# Swapping nanobody side chains against a Toprim domain protein

The target is a Toprim domain-containing protein from Candidatus Woesearchaeota: MSKELEELEDWVSKLRDSEKLIIVEGKKDKIALEKLGIRNIRTLKNPLYKEVEEIAALCKEVVILTDLDKEGKQLYGKIKKDLAKNGVKVDNRFREFLFKNTKLRQIEGICTYLNKI

The starting binder is a 121-residue nanobody: QVQLVESGGRLVQTGGSLRLSCAASGDTFSIGRVGWFRQAPGKEREFVAAIDWSDGNAYYADSVAGRFTISRDNAKNTVALQMNSLKPEDTAIYYCAAGVISRSSGTKPYWGQGTQVTVSS

The two are predicted to dock like this:
Amino acid sequence: MSKELEELEDWVSKLRDSEKLIIVEGKKDKIALEKLGIRNIRTLKNPLYKEVEEIAALCKEVVILTDLDKEGKQLYGKIKKDLAKNGVKVDNRFREFLFKNTKLRQIEGICTYLNKI
Amino acid sequence: QVQLVESGGRLVQTGGSLRLSCAASGDTFSIGRVGWFRQAPGKEREFVAAIDWSDGNAYYADSVAGRFTISRDNAKNTVALQMNSLKPEDTAIYYCAAGVISRSSGTKPYWGQGTQVTVSS
């Protein structure tokens, strides 16, 4: 098993064991993570401000796994800022791991990515 | 499972005060945060206030900050919203919602049925 595969499978296990809500962009992202046994996943719906307010009314801390491309980074920054205004902490460790340690760019592709490494 | 029942909504005059209550029952140990939302006729639902179940930290929408106070009564498993300096714009159905934490299904919202608040001029 490659070192990258070992580390990413450990990441999956830790995320699966997390009690934190996981925010993804869409249904395909949610399905991909669910195939890995990860629960606690909420897709973003428009208008975004209402989605953020509902999350903030219910959660103290979240993980944000929007895609790792330019658009996903912009969305991440907006959601994180809006959640912080409402006292919601963003655990960025899971997202930062993907940036630093993988070439994954689209969350929906994580299962295919795992099979290639 | 968590059940939420709001009470206390009624007709009040502009400048008046009103206290809403949200009674939680069932598996209340898994509640993380309780929030109040409101929806006026023809408008979208909006966030009003939230309180952390365990430590009592409170958060407010800008539109109500300084006028509304959210609080929790541990002994009664209730959350209250004290509404002061009421304006006609505060007229809405007020809903309480609880975020229930579960490892298997994540944070799941439970909603009450709502209580009507009407502020007359």

The site centers on a helical stretch of the target, where charged K50, E53 and E54 lead into nonpolar A56, A57 and L58. Around it lie loop residues, including L21, N40, C59, K60 and G87, along with D17, R42 and N86.

Every structure and every effect on binding here is computed, not measured. Numbering runs sequentially along each chain and follows no antibody scheme. Each mutant is made from the running best and compared with it, beginning with the starting nanobody, which cannot be placed reliably on the target.

## R33H

Does binding get worse or better with R33H, in the binder's CDR1 loop?

Result: Worse, the prediction says. Histidine is shorter than arginine and usually uncharged, but neither version has a trustworthy pose, so no particular contact can be blamed.

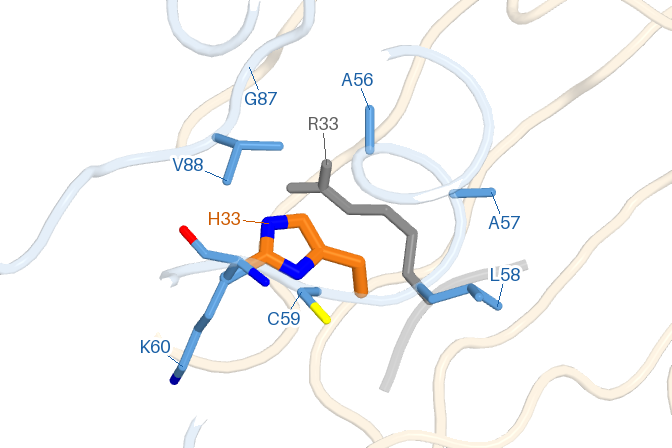
R33H near target A56 to K60, with the old side chain gray, the new one orange and target residues blue. Here and below, any dashes link polar atoms that lie close in one sampled model; the text follows the consensus of the predictions, so the two can differ.

## G35Q

How would G35Q, also in CDR1, change the binder's engagement with the target?

Result: It weakens predicted engagement. Glutamine adds a polar side chain where there was none. Crowding is possible, but the binder's placement remains too uncertain to tell.

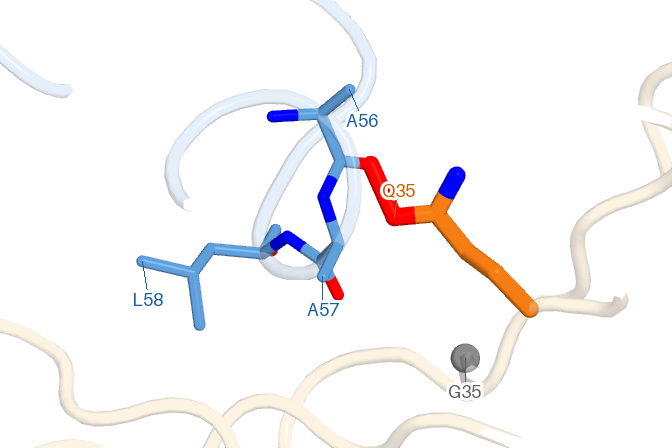
G35Q beside target A56, A57 and L58.

## G99I

Does G99I, in CDR3, strengthen binding?

Result: No, modelled binding gets weaker. Branched isoleucine restricts a backbone that glycine leaves flexible, though with neither design docking convincingly, contacts offer no explanation.

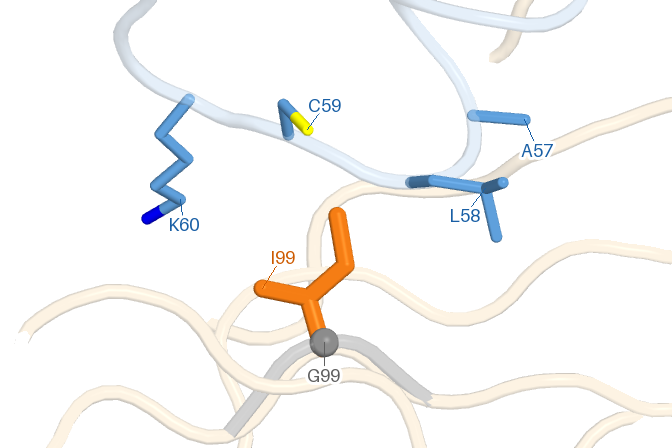
G99I near target A57 to K60, with the parent binder overlaid on the mutant's pose.

## D52L

In which direction does D52L, in CDR2, push binding?

Result: Downward, by prediction. A negative charge gives way to a hydrophobic side chain. The complex stays ill-defined, leaving the cause open.

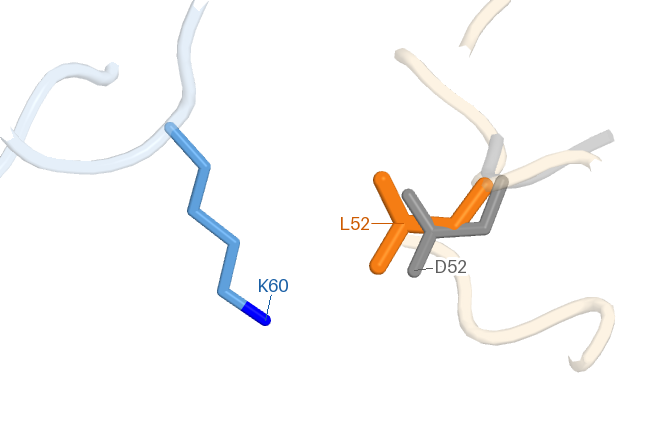
D52L near target K60, with the parent binder overlaid on the mutant's pose.

## A98L

Suppose A98L were present at the base of CDR3. Would this nanobody become a poorer binder?

Result: No, it is predicted to be a better one. A credible pose appears, with binder L98 just grazing target A57. So light a touch hardly explains the gain, and the larger leucine may instead help shape the binder's own loop. A98L becomes the running best.

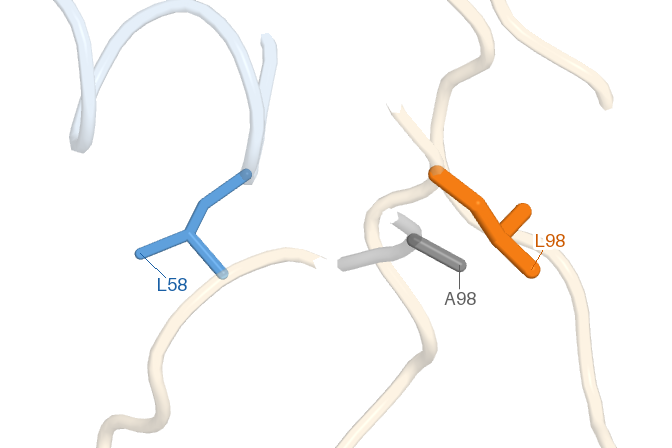
A98L beside target L58.

## G99A on the A98L background

Is binding worse or better once G99A is added next door?

Result: Far worse, by prediction. In the running best, binder G99 makes a backbone-to-backbone hydrogen bond with target A57. With alanine, the pose is no longer dependable. Such a close approach may leave no room for even a methyl group in this arrangement.

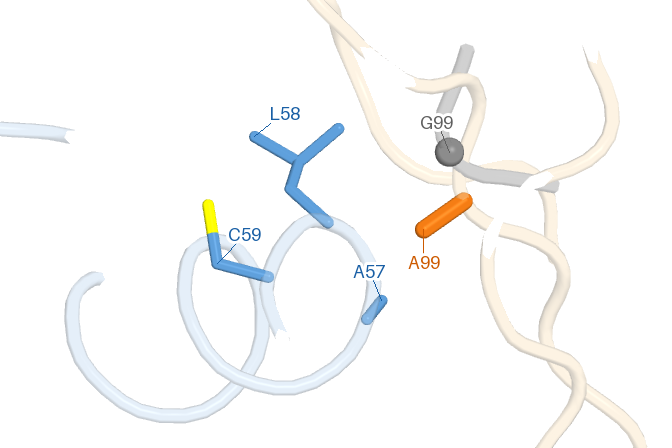
G99A beside target A57, L58 and C59.

## G99I on the A98L background

How would G99I change engagement now that the binder carries L98?

Result: It greatly weakens computed engagement. The pose that brought the binder's backbone against target A57 again dissolves into uncertainty. If alanine is too large for that approach, isoleucine plausibly is too.

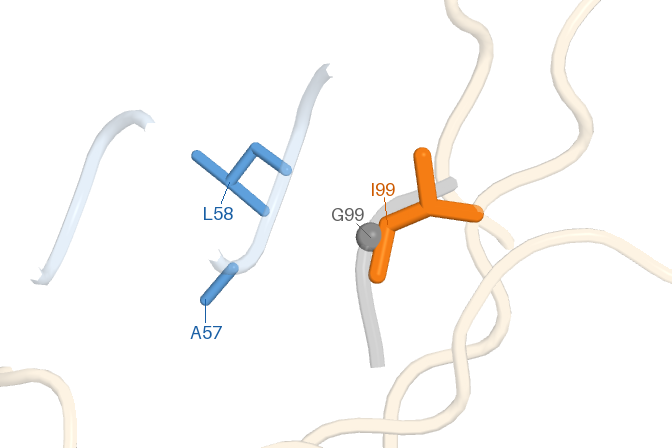
G99I beside target A57 and L58.

## R33Y

Does R33Y strengthen the binder's hold on the target?

Result: No, predicted binding gets much weaker. Binder R33 reaches from CDR1 to hydrogen-bond with the backbone of target A56 and G87, while resting against C59 and K60. The tyrosine mutant finds no reliable placement. A rigid ring probably cannot replace a flexible chain tipped with hydrogen-bond donors.

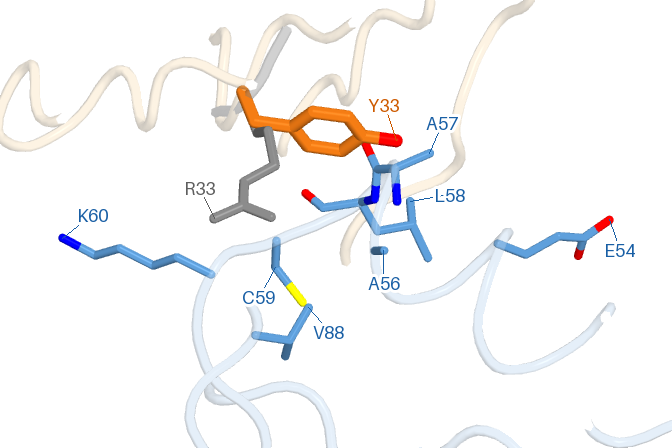
R33Y overlaid on the parent's pose, near target E54, A56 to K60 and V88.

## R33K

Which way does R33K push binding?

Result: Nowhere much; predicted binding stays put. Binder K33 hydrogen-bonds to the backbone of target A56, C59 and N86 and lies along A57 to K60. The pose shifts: binder F37 moves from target E53 and A56 to E54, binder R45 gains a salt bridge with target E54, binder F47 meets target A57, and binder E44 leaves target Y49.

A long, positive side chain seems to suit these backbone carbonyls, whether arginine or lysine. The running best keeps R33.

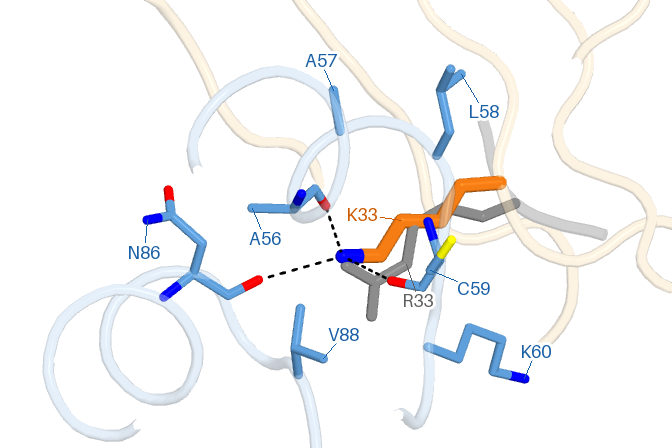
R33K among target A56 to K60, N86 and V88.

## D52Q

Suppose CDR2 carried D52Q. Would binding be poorer?

Result: Yes, much poorer in the prediction. Binder D52 sits against target K60, and with glutamine the complex loses its definition. Aspartate's negative charge may complement the lysine, although glutamine's extra length could also matter.

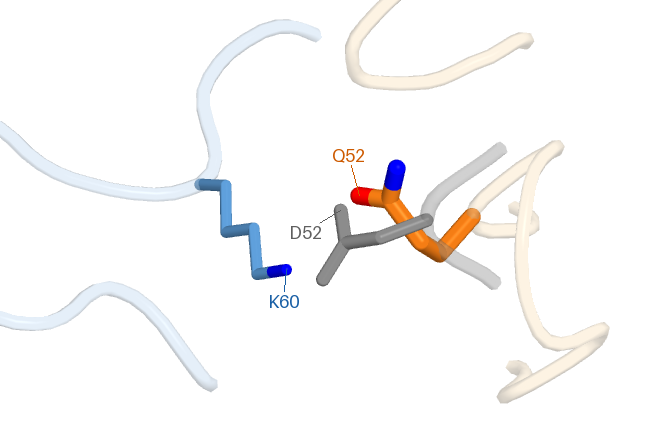
D52Q beside target K60.

## G106M

Does binding get worse or better with G106M, in CDR3?

Result: It is expected to get far worse. Binder G106 has no consistent target contact, yet the methionine mutant cannot be docked with confidence. Contacts do not explain this; perhaps the loop needs glycine's flexibility or small size.

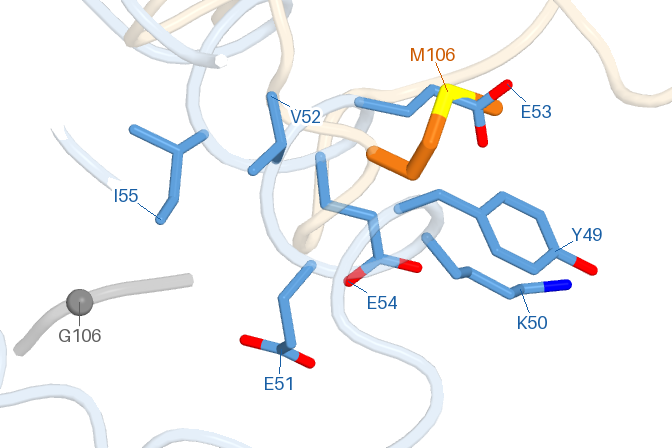
G106M overlaid on the parent's pose, near target Y49 to I55.

## T107F

How would T107F, in CDR3, change engagement?

Result: It strengthens modelled engagement. Binder T107 only brushes target R42 and L58, whereas phenylalanine settles against target L21, L58 and C59. The large ring appears to cover a hydrophobic patch that threonine scarcely reaches.

The pose also shifts. Binder R33 adds contact with target A57 and L58 and a hydrogen bond to the backbone of target N86. Binder F37 lets go of target E53 and A56, and binder E44 of target Y49. The running best is now A98L/T107F.

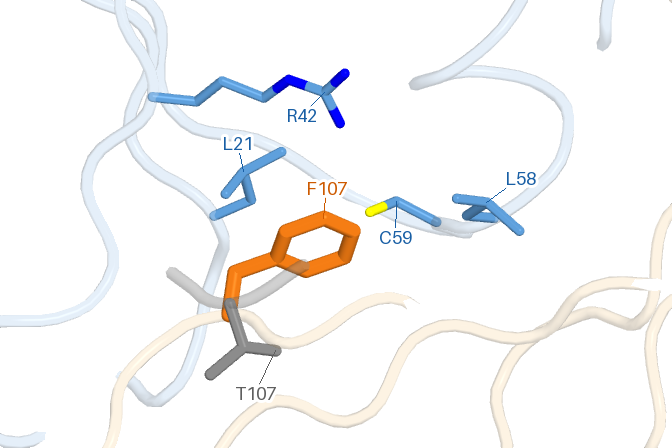
T107F near target L21, R42, L58 and C59, with the parent binder overlaid on the mutant's pose.

## G99A on the A98L/T107F background

Does G99A strengthen binding in this setting?

Result: Yes, it strengthens predicted binding. In the shifted pose, binder G99 no longer hydrogen-bonds to target A57 and only skims target L58. Alanine's methyl group nestles against that leucine. Meanwhile, binder F107 gives up its contact with target L58, and binder W111 gains one with target E54.

The same swap was very costly before T107F, so the shift has probably opened a space that a methyl can fill. A98L/G99A/T107F becomes the running best.

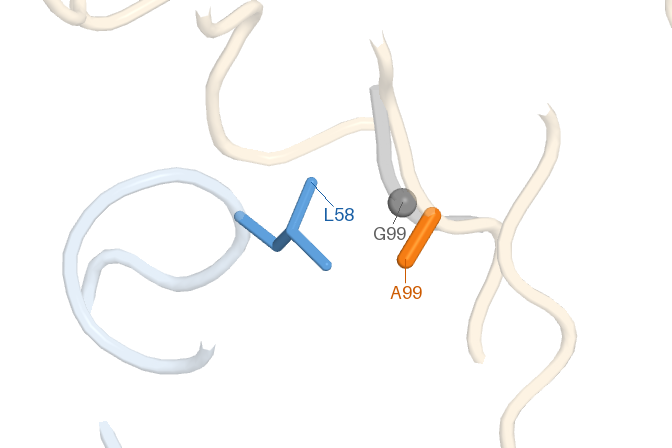
G99A beside target L58.

## N57S

In which direction does N57S, in CDR2, move binding?

Result: Neither; computed binding stays about level. Neither asparagine nor the smaller serine keeps in touch with the target, which fits the lack of effect. The swap is not carried forward.

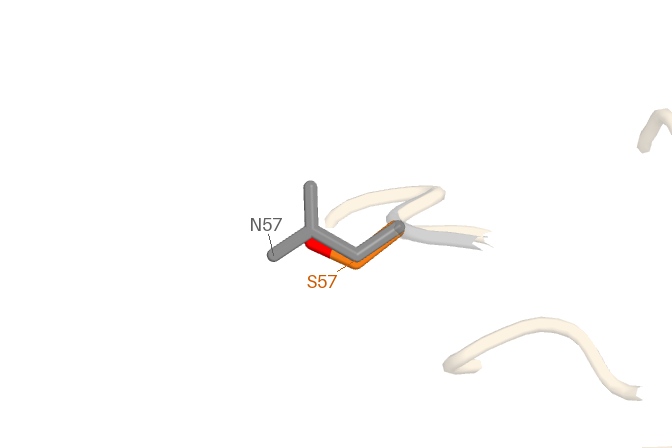
N57S, with no target residue near enough to draw.

## F107Q

Suppose F107Q were present. Would the nanobody become a poorer binder?

Result: Yes, a far poorer one by prediction. In the running best, binder F107 lies against target L21, N40 and R42, while the glutamine mutant has no convincing pose. Together with the threonine comparison, this suggests that the patch prefers a broad nonpolar face to a polar side chain.

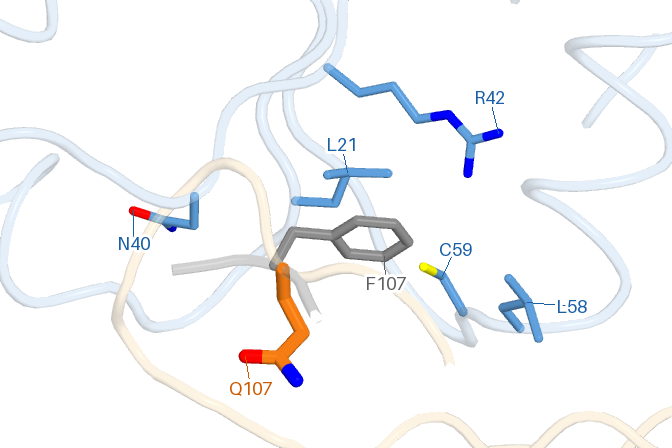
F107Q overlaid on the parent's pose, near target L21, N40, R42, L58 and C59.

## S102D

Is binding worse or better with S102D, in CDR3?

Result: Most likely neither, according to the prediction. Binder S102 makes only glancing contact with target E19, and aspartate has no lasting partner. Little seems to depend on this side chain, and serine stays.

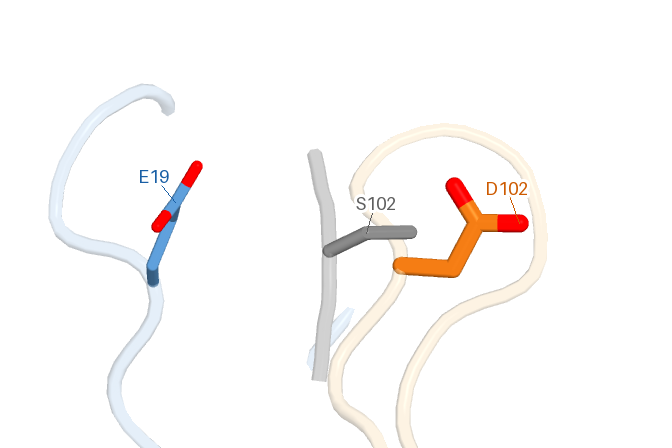
S102D beside target E19.

## A98L/G99A/T107F

The overall best design carries these three CDR3 swaps: QVQLVESGGRLVQTGGSLRLSCAASGDTFSIGRVGWFRQAPGKEREFVAAIDWSDGNAYYADSVAGRFTISRDNAKNTVALQMNSLKPEDTAIYYCALAVISRSSGFKPYWGQGTQVTVSS

It is predicted to bind far better than the start, although confidence in its modelled interface is only moderate.

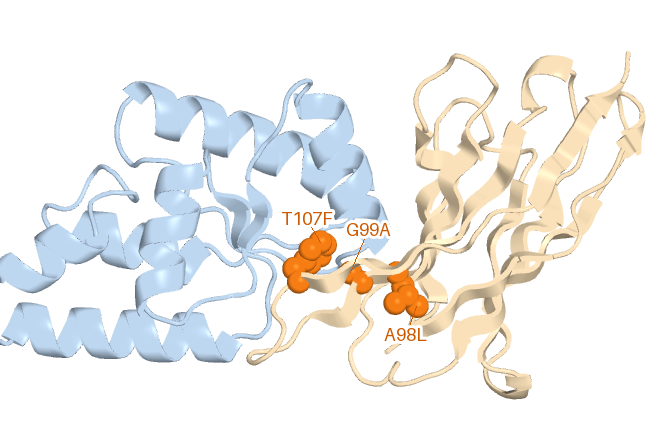
The whole complex, with the target pale blue, the binder pale orange and the A98L/G99A/T107F side chains as orange spheres.

## What this target wants from a binder

The predictions favor nonpolar side chains of well-matched size in CDR3. An aromatic ring at binder position 107 covers target L21, N40 and R42. Alanine at 99 fits against target L58, but helps only with F107 in place. Leucine at 98 seems to contribute indirectly.

They also favor a long, positive hydrogen-bond donor at binder position 33, facing the target backbone around A56 and N86, and aspartate at binder position 52 beside target K60.

Positions that were never swapped complete the modelled interface. The binder's framework residues F37, F47 and W111 cover the target helix at E53, E54 and A57. Binder R45 and R103 form salt bridges with target E54 and D17, respectively, and binder I101 lies across target E19 to L21.

The predictions argue against histidine or tyrosine at binder position 33, leucine or glutamine at 52, isoleucine at 99, glutamine at 107, and the added bulk of G35Q or G106M.